# Redesigning a minibinder against 4a-hydroxytetrahydrobiopterin dehydratase

The target is 4a-hydroxytetrahydrobiopterin dehydratase from Ottowia.

Target sequence: MNIEAIPTGWQRTTQDGTPAIERRWRFADFHQTMAFVNAVAGVAHAQDHHPELAVGYGHCTVRYTTHDAGGLTARDLAAAEAVNALPQGQQQDAA

Starting minibinder: GKTAADYLNELSKAKTLEEYIKAEQKIAKEAKENGELEHIDDPKGPYVIFYDEKTGKYVAMKVSFKPDPNNPDEFILRLEKQ

Modelled complex:
Amino acid sequence: MNIEAIPTGWQRTTQDGTPAIERRWRFADFHQTMAFVNAVAGVAHAQDHHPELAVGYGHCTVRYTTHDAGGLTARDLAAAEAVNALPQGQQQDAA
Amino acid sequence: GKTAADYLNELSKAKTLEEYIKAEQKIAKEAKENGELEHIDDPKGPYVIFYDEKTGKYVAMKVSFKPDPNNPDEFILRLEKQ
Repeated sequence: MNIEAIPTGWQRTTQDGTPAIERRWRFADFHQTMAFVNAVAGVAHAQDHHPELAVGYGHCTVRYTTHDAGGLTARDLAAAEAVNALPQGQQQDAA
Repeated sequence: GKTAADYLNELSKAKTLEEYIKAEQKIAKEAKENGELEHIDDPKGPYVIFYDEKTGKYVAMKVSFKPDPNNPDEFILRLEKQ
């Protein structure tokens, strides 16, 4: 029960009233943004765990929750770590 | 025929959501016809497309779009869930 170990760069939020985590990325343009979106889809498919995305022409927010559990689970944390590792998201400064 | 790199390159050229949707629909149709698509339940899309290394094929994951009420140039994209 240590959900305080939110992956680097992620923050707590809600998705349709359900506890969730999210992280925002910025990109130079739309094609870089969509390249990241497609990479995230690959993570979601490999893990069989799918996020919601808020996509602009130069940024993307990825949001995870486990709807069947009514909140966060270890699957959300593992997915967030995998998204953090994507090379397409390495333009974000990891302070 | 076209490769994974060719399809991703065409997607990277889309500068609007409309162009992206058109490109995704074309890619999904071509990949299915070439036997390069793992599975697709709805041929109309819209999709996001990625390569699945376990199967050696593309996957077209159906998505839905809706406008972001706080920013008309943005959209909320939901990936299909199990």

Every structure and binding effect described here is predicted in silico, not measured.

## Trial 1: L79->F

With L79->F in its third strand, the binder outperforms the starting design in silico. The leucine rests against target A41, H50 and P51, where a helix and a loop come together. Phenylalanine keeps those contacts and also reaches target L53, so the larger ring probably fills this mostly nonpolar site more completely. Binder M61 and L77 each give up some contact, but the variant becomes the current lead.

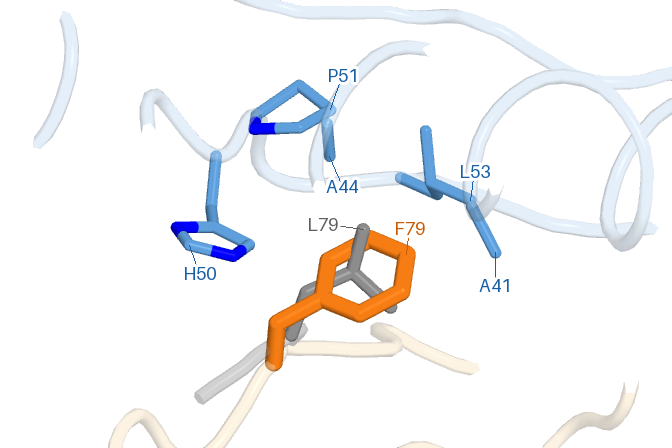
Binder L79->F beside target A41, H50, P51 and L53, with the old side chain in gray, the new one in orange and target residues in blue. Throughout, dashed lines are the polar contacts of just the one model drawn; a bond that most other predictions lack is treated as absent in the text.

## Trial 2: I49->L and K81->P

Together, I49->L and K81->P leave the predicted chance of binding about where it was. In the binder's first strand, I49 only grazes target N38, while L49 forms a backbone hydrogen bond to it. Near the binder's C-terminus, proline lies against target H50 just as lysine did. These shifts add up to no clear benefit, and neither replacement is kept here.

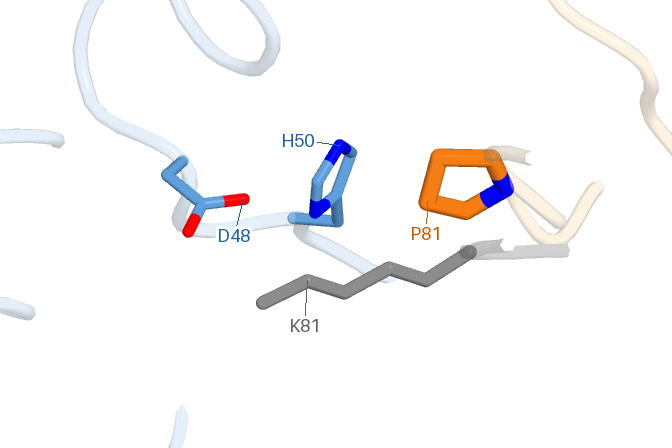
Binder K81->P with target D48 and H50.

## Trial 3: L8->E, I49->L and K66->R

The combination of L8->E, I49->L and K66->R is more likely to bind than the current lead, by the model. In the binder's first helix, L8 hardly reaches target H31, but glutamate sits against the histidine and hydrogen-bonds to it. L49 again makes its backbone bond to target N38, and R66, in the second strand, comes just within reach of target E52.

Giving H31 a polar partner is a plausible source of the gain, although no replacement is tested alone. All three are carried forward.

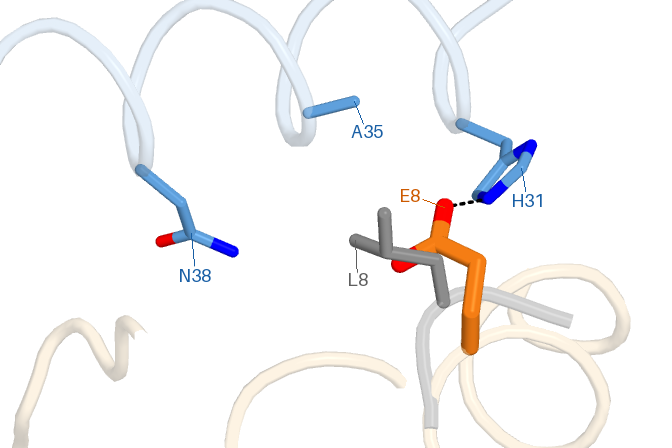
Binder L8->E with target H31, A35 and N38.

## Trial 4: Y47->F and K81->P

Pairing Y47->F with K81->P outperforms the current lead in silico. Binder position 47, in the first strand, has no lasting contact with the target as either residue. K81 has none in the current lead either, whereas proline settles against target H50. Binder M61 also regains H50, and F79 extends to target V40.

Proline restricts the backbone and may steady this end of the binder. However, it brought no gain with a different partner in trial 2, so it cannot take the credit by itself. Both replacements stay.

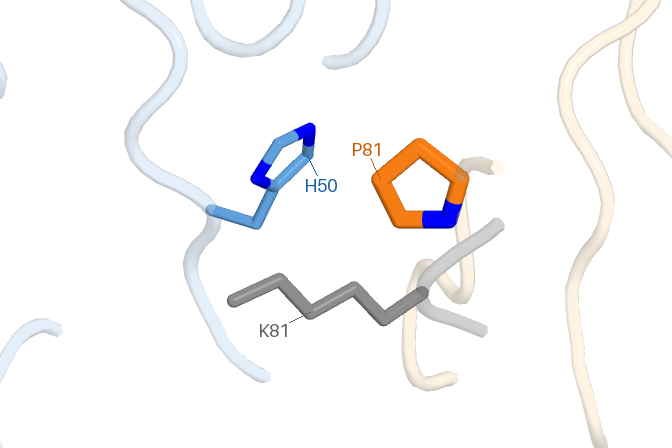
Binder K81->P next to target H50.

## Trial 5: F75->L and F79->M

The model finds the binder less likely to bind with F75->L and F79->M. Both sit in the third strand, which pairs with a strand of the target. L75 preserves the backbone hydrogen bond to target V55 but loses the side-chain contact with it. M79 touches everything the phenylalanine did, plus target V37.

Touching more residues is not necessarily a better fit. Flexible aliphatic chains may fill these spaces less well than flat, rigid rings, though either replacement could be responsible. The current lead stands.

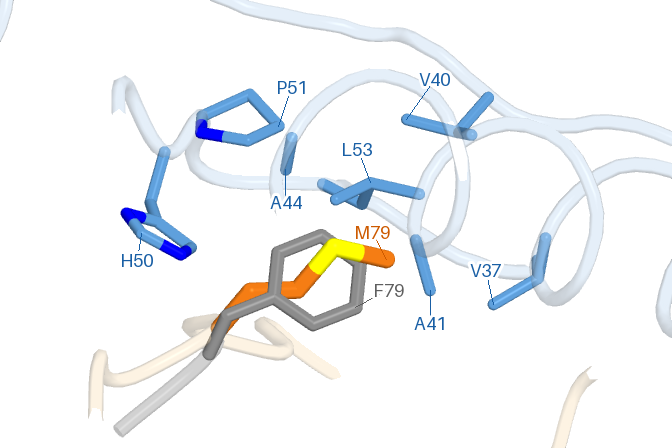
Binder F79->M among target V37, V40, A41, H50, P51 and L53.

## Trial 6: E74->R

Reversing a charge with E74->R makes no real difference in silico. In the loop before the binder's third strand, E74 forms a salt bridge with target R24, hydrogen-bonds to H59 and leans on V55. Arginine gives up those polar bonds and brings a like charge near R24, while lying against target A54 and H59.

That looks costly, so the even result suggests these polar bonds contribute little overall, perhaps because water competes for them. E74 remains.

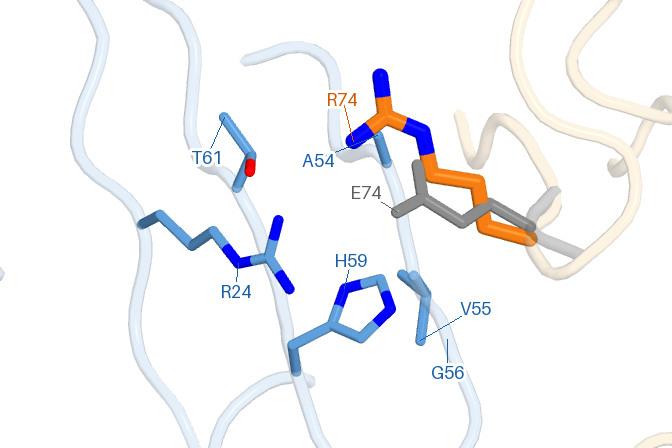
Binder E74->R with target R24, A54, V55 and H59.

## Trial 7: F75->G

On its own, F75->G underperforms the current lead by a wide margin in silico. The backbone hydrogen bond from binder position 75 to target V55 survives, but the ring that covered the valine is gone. New contacts from binder L17 to target M34 and from binder E74 to target G56 do not compensate.

Glycine probably leaves a hole and loosens the strand where it begins. Strand pairing appears to need side-chain support here, so F75 is retained.

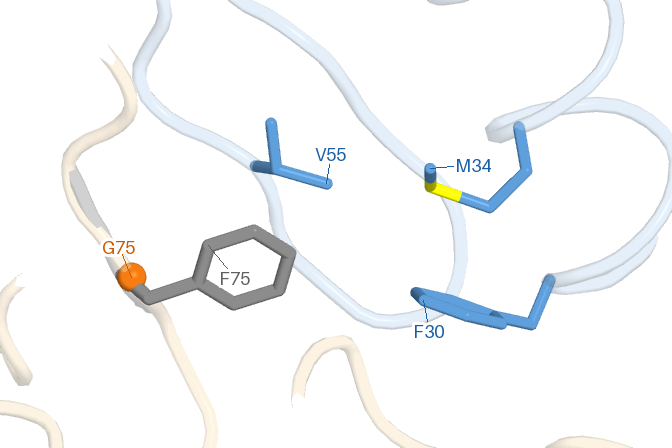
Binder F75->G with target F30, M34 and V55.

## Trial 8: D73->E

After D73->E, the binder is about as likely to bind as before, by the model. This loop residue only brushes target G56 as aspartate, and V55, G56 and Y57 as glutamate. Elsewhere, binder R78 loses its salt bridge with target D16 at no evident cost. A slightly longer acid at the fringe of the interface seems to matter little, and it is not adopted.

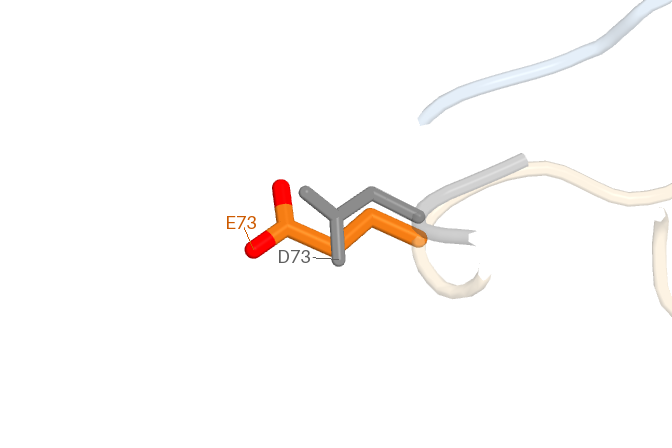
Binder D73->E, with no target residue close enough to be drawn.

## Trial 9: L49->Q and F79->Y

A binder carrying L49->Q and F79->Y underperforms in silico. Q49 loses the backbone hydrogen bond to target N38 and keeps only a faint contact. Y79 holds the contacts of the phenylalanine, adds target V37 and hydrogen-bonds to that residue's backbone.

The new bond may not repay the cost of burying a hydroxyl among nonpolar side chains, or the harm may come from position 49. Both replacements are dropped.

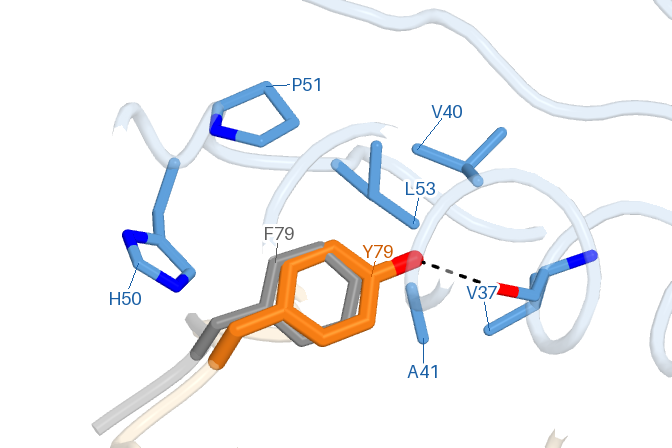
Binder F79->Y with target V37, V40, A41, H50, P51 and L53.

## Trial 10: L17->W and F79->V

L17->W with F79->V makes the binder far less likely to bind, by the model. In the binder's second helix, W17 keeps the leucine's contact with target F30 and adds M34. V79 still meets target A41 and H50 but falls short of V40, P51 and L53. Binder M61 also slips off target H50, and F75 off V55.

An underfilled pocket at 79 would fit the lesson of trial 1, although the bulky tryptophan may contribute too. The current lead is unchanged.

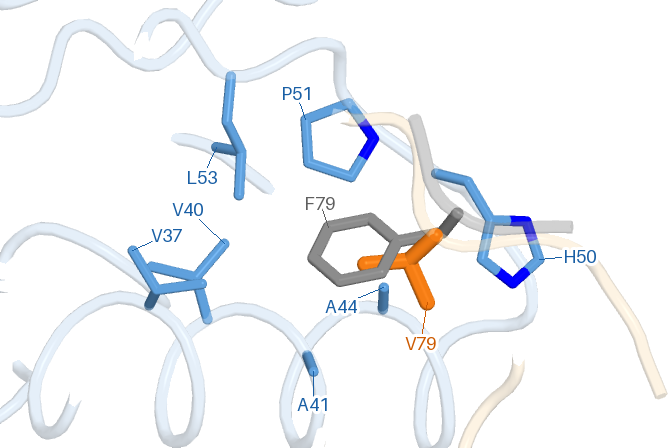
Binder F79->V with target V40, A41, H50, P51 and L53.

## Trial 11: I21->L and A31->L

Two replacements in the binder's second helix, I21->L and A31->L, give a design that outperforms the current lead in silico. Neither position makes steady contact with the target before or after, so the contacts do not explain the result. The leucines may improve the binder's internal packing. Both are carried forward.

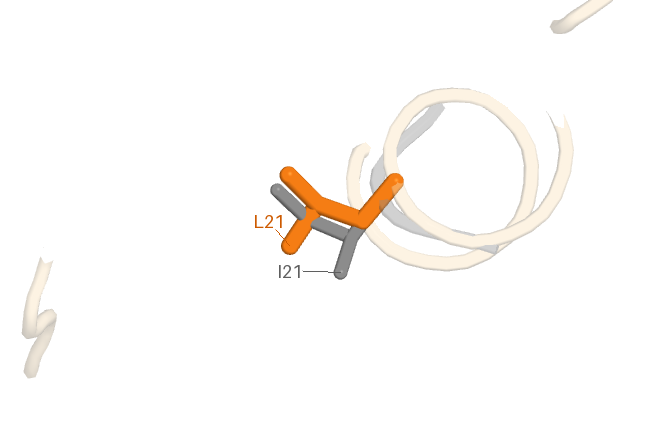
Binder I21->L, with no target residue near enough to appear.

## Trial 12: L49->I, I76->M and L77->E

Combining L49->I, I76->M and L77->E underperforms heavily in silico. I49 loses the backbone bond to target N38. In the third strand, M76 lies over target E52 and A54 as isoleucine did, and E77 keeps both the backbone bond and the side-chain contact with target L53.

The contacts look similar, but the chemistry differs: a carboxylate now presses against a nonpolar leucine, where shedding its water would be expensive. That makes E77 the likeliest cause, though it is not isolated. None of the three is kept.

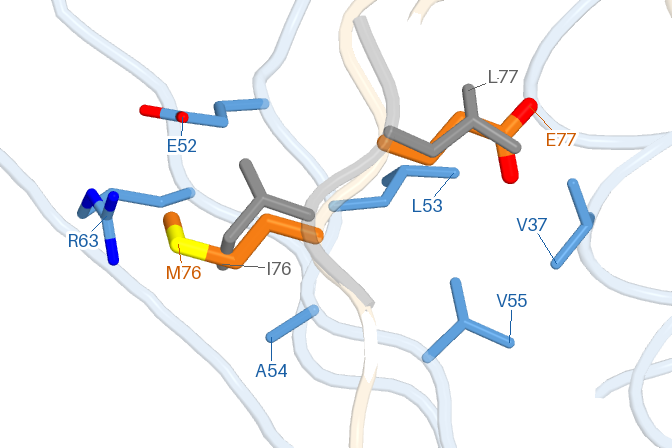
Binder L77->E and I76->M with target E52, L53, A54 and V55.

## Trial 13: L17->P, Y20->F and E24->L

By the model, L17->P, Y20->F and E24->L together make binding less likely. All lie in the binder's second helix. P17 stays on target F30 but trades M34 for Y57. F20 still covers target F30 and M34, yet lacks the hydroxyl that bonded to N38, and L24 loses the glutamate's hydrogen bond to the same asparagine.

Target N38 is thus deprived of polar partners, and proline may also disturb the helix. Either could explain the decline, and the current lead stays.

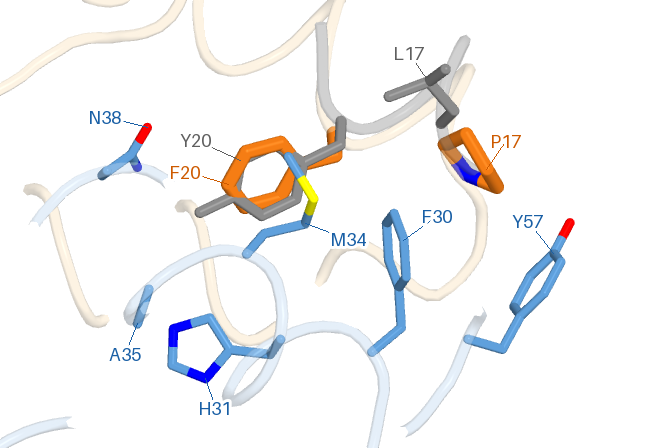
Binder Y20->F and L17->P with target F30, M34, N38 and Y57.

## Trial 14: L11->E and L77->S

The pair L11->E and L77->S underperforms the current lead in silico. Position 11, in the binder's first helix, only skims the target near H31 with either side chain. S77 maintains the backbone bond to target L53 but no longer nestles against its side chain. Binder Y20, F75 and I76 also lose contact with target F30, V55 and A54, respectively.

As in trial 12, a polar residue at 77 accompanies a decline, suggesting that this spot prefers a hydrophobic one. Neither replacement goes forward.

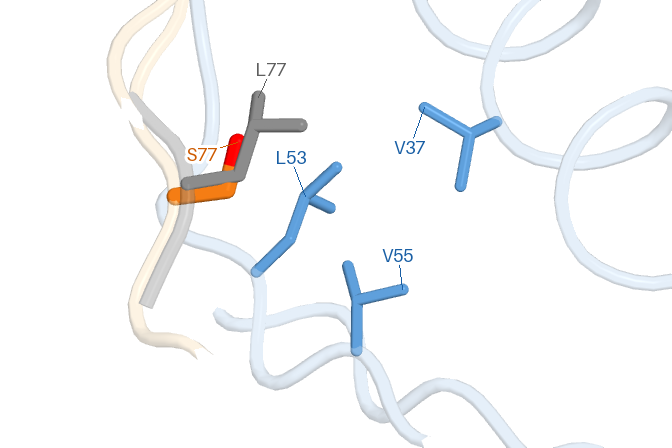
Binder L77->S with target V37, L53 and V55.

## Trial 15: D41->K, P43->L and D68->N

Three loop replacements, D41->K, P43->L and D68->N, make the binder more likely to bind, by the model. Positions 41 and 43 have no steady target contact before or after, and N68 gains only a glancing one with target A54. Binder L77 takes over the side-chain contact with target V55 from F75.

These small shifts do not clearly account for the gain, which might reflect loop shape or the binder's less negative charge. All three join the current lead.

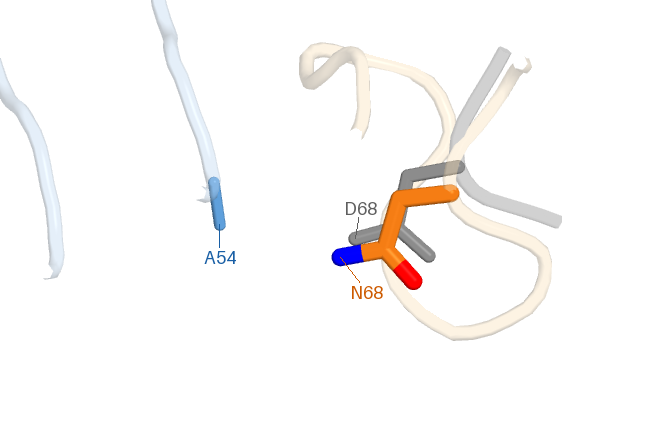
Binder D68->N near target A54.

## Trial 16: L17->H, Y20->W and R78->E

With L17->H, Y20->W and R78->E, the design underperforms in silico. Binder L17 covers target F30 and M34, whereas histidine scarcely meets F30. W20 still lies on that nonpolar patch but loses the hydrogen bond to target N38. In the third strand, E78 turns a salt bridge with target E52 into a meeting of like charges.

Each change is plausibly unfavorable, and their effects cannot be separated. The current lead is retained.

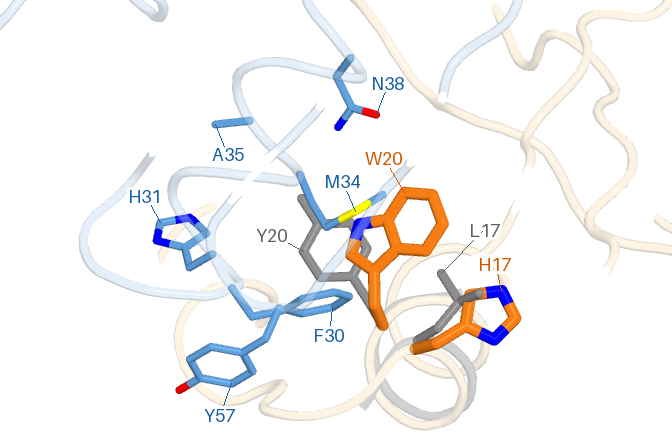
Binder Y20->W and L17->H with target F30, M34 and N38.

## Trial 17: R66->F

The single replacement R66->F performs on a par with the current lead in silico. Binder R66 forms a salt bridge with target E52 in that design, while phenylalanine makes no lasting target contact. The bridge appears dispensable, possibly because binder R78 also pairs with E52. With nothing gained, R66 stays.

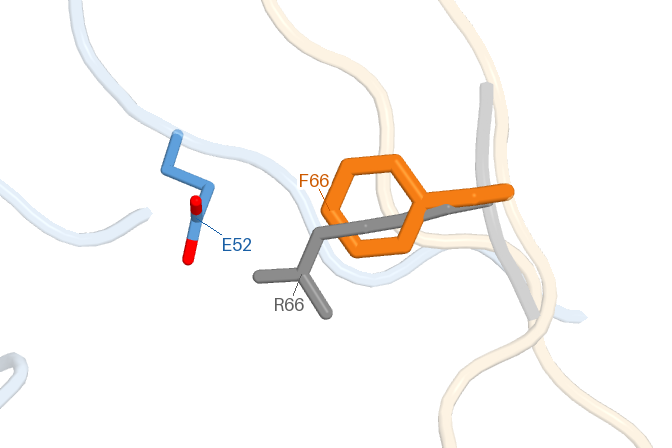
Binder R66->F with target E52.

## The final design

The best design overall comes from trial 15. It far outperforms the starting binder in silico, and the model is confident in its interface. It carries L8->E, I21->L, A31->L, D41->K, P43->L, Y47->F, I49->L, K66->R, D68->N, L79->F and K81->P.

Final sequence: GKTAADYENELSKAKTLEEYLKAEQKIAKELKENGELEHIKDLKGPFVLFYDEKTGKYVAMKVSFRPNPNNPDEFILRFEPQ

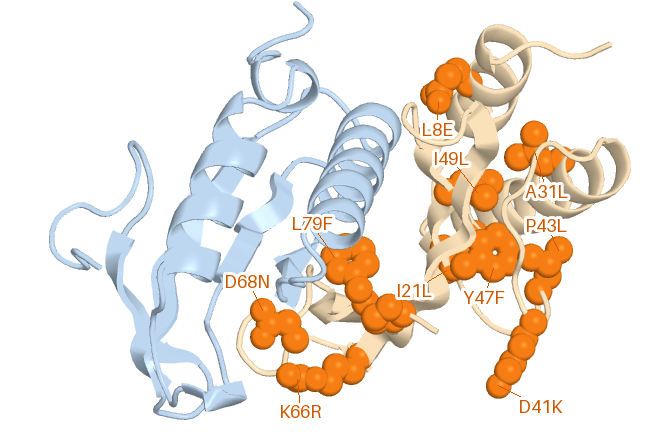
The whole final complex, with the target in pale blue, the binder in pale orange and side chains that differ from the start as orange spheres.

## What this target wants from a binder

The predictions favor a binder strand that pairs with target L53 and V55 through the backbone of positions 77 and 75, supported by hydrophobic side chains. The clearest preferences are phenylalanine at binder 79, filling the site lined by target V40, A41, H50, P51 and L53, and phenylalanine over glycine at 75. Leucine appears to suit 77, and binder F50, M61 and P81 complete the cover around target H45 and H50.

Along the target's helix, the favored designs place binder L17 and Y20 over F30 and M34. They offer target N38 hydrogen bonds from Y20, E24 and the backbone at 49, and give target H31 a partner in E8. They also keep binder R78 opposite target E52. These preferences are less certain, since they come from combined replacements.

The predictions argue against glycine at 75 and, more tentatively, against small residues at 79, polar ones at 77, an acid at 78 and the loss of partners for target N38. Binder positions 66, 73 and 74 tolerate the replacements tried, while positions away from the interface can still improve predicted binding.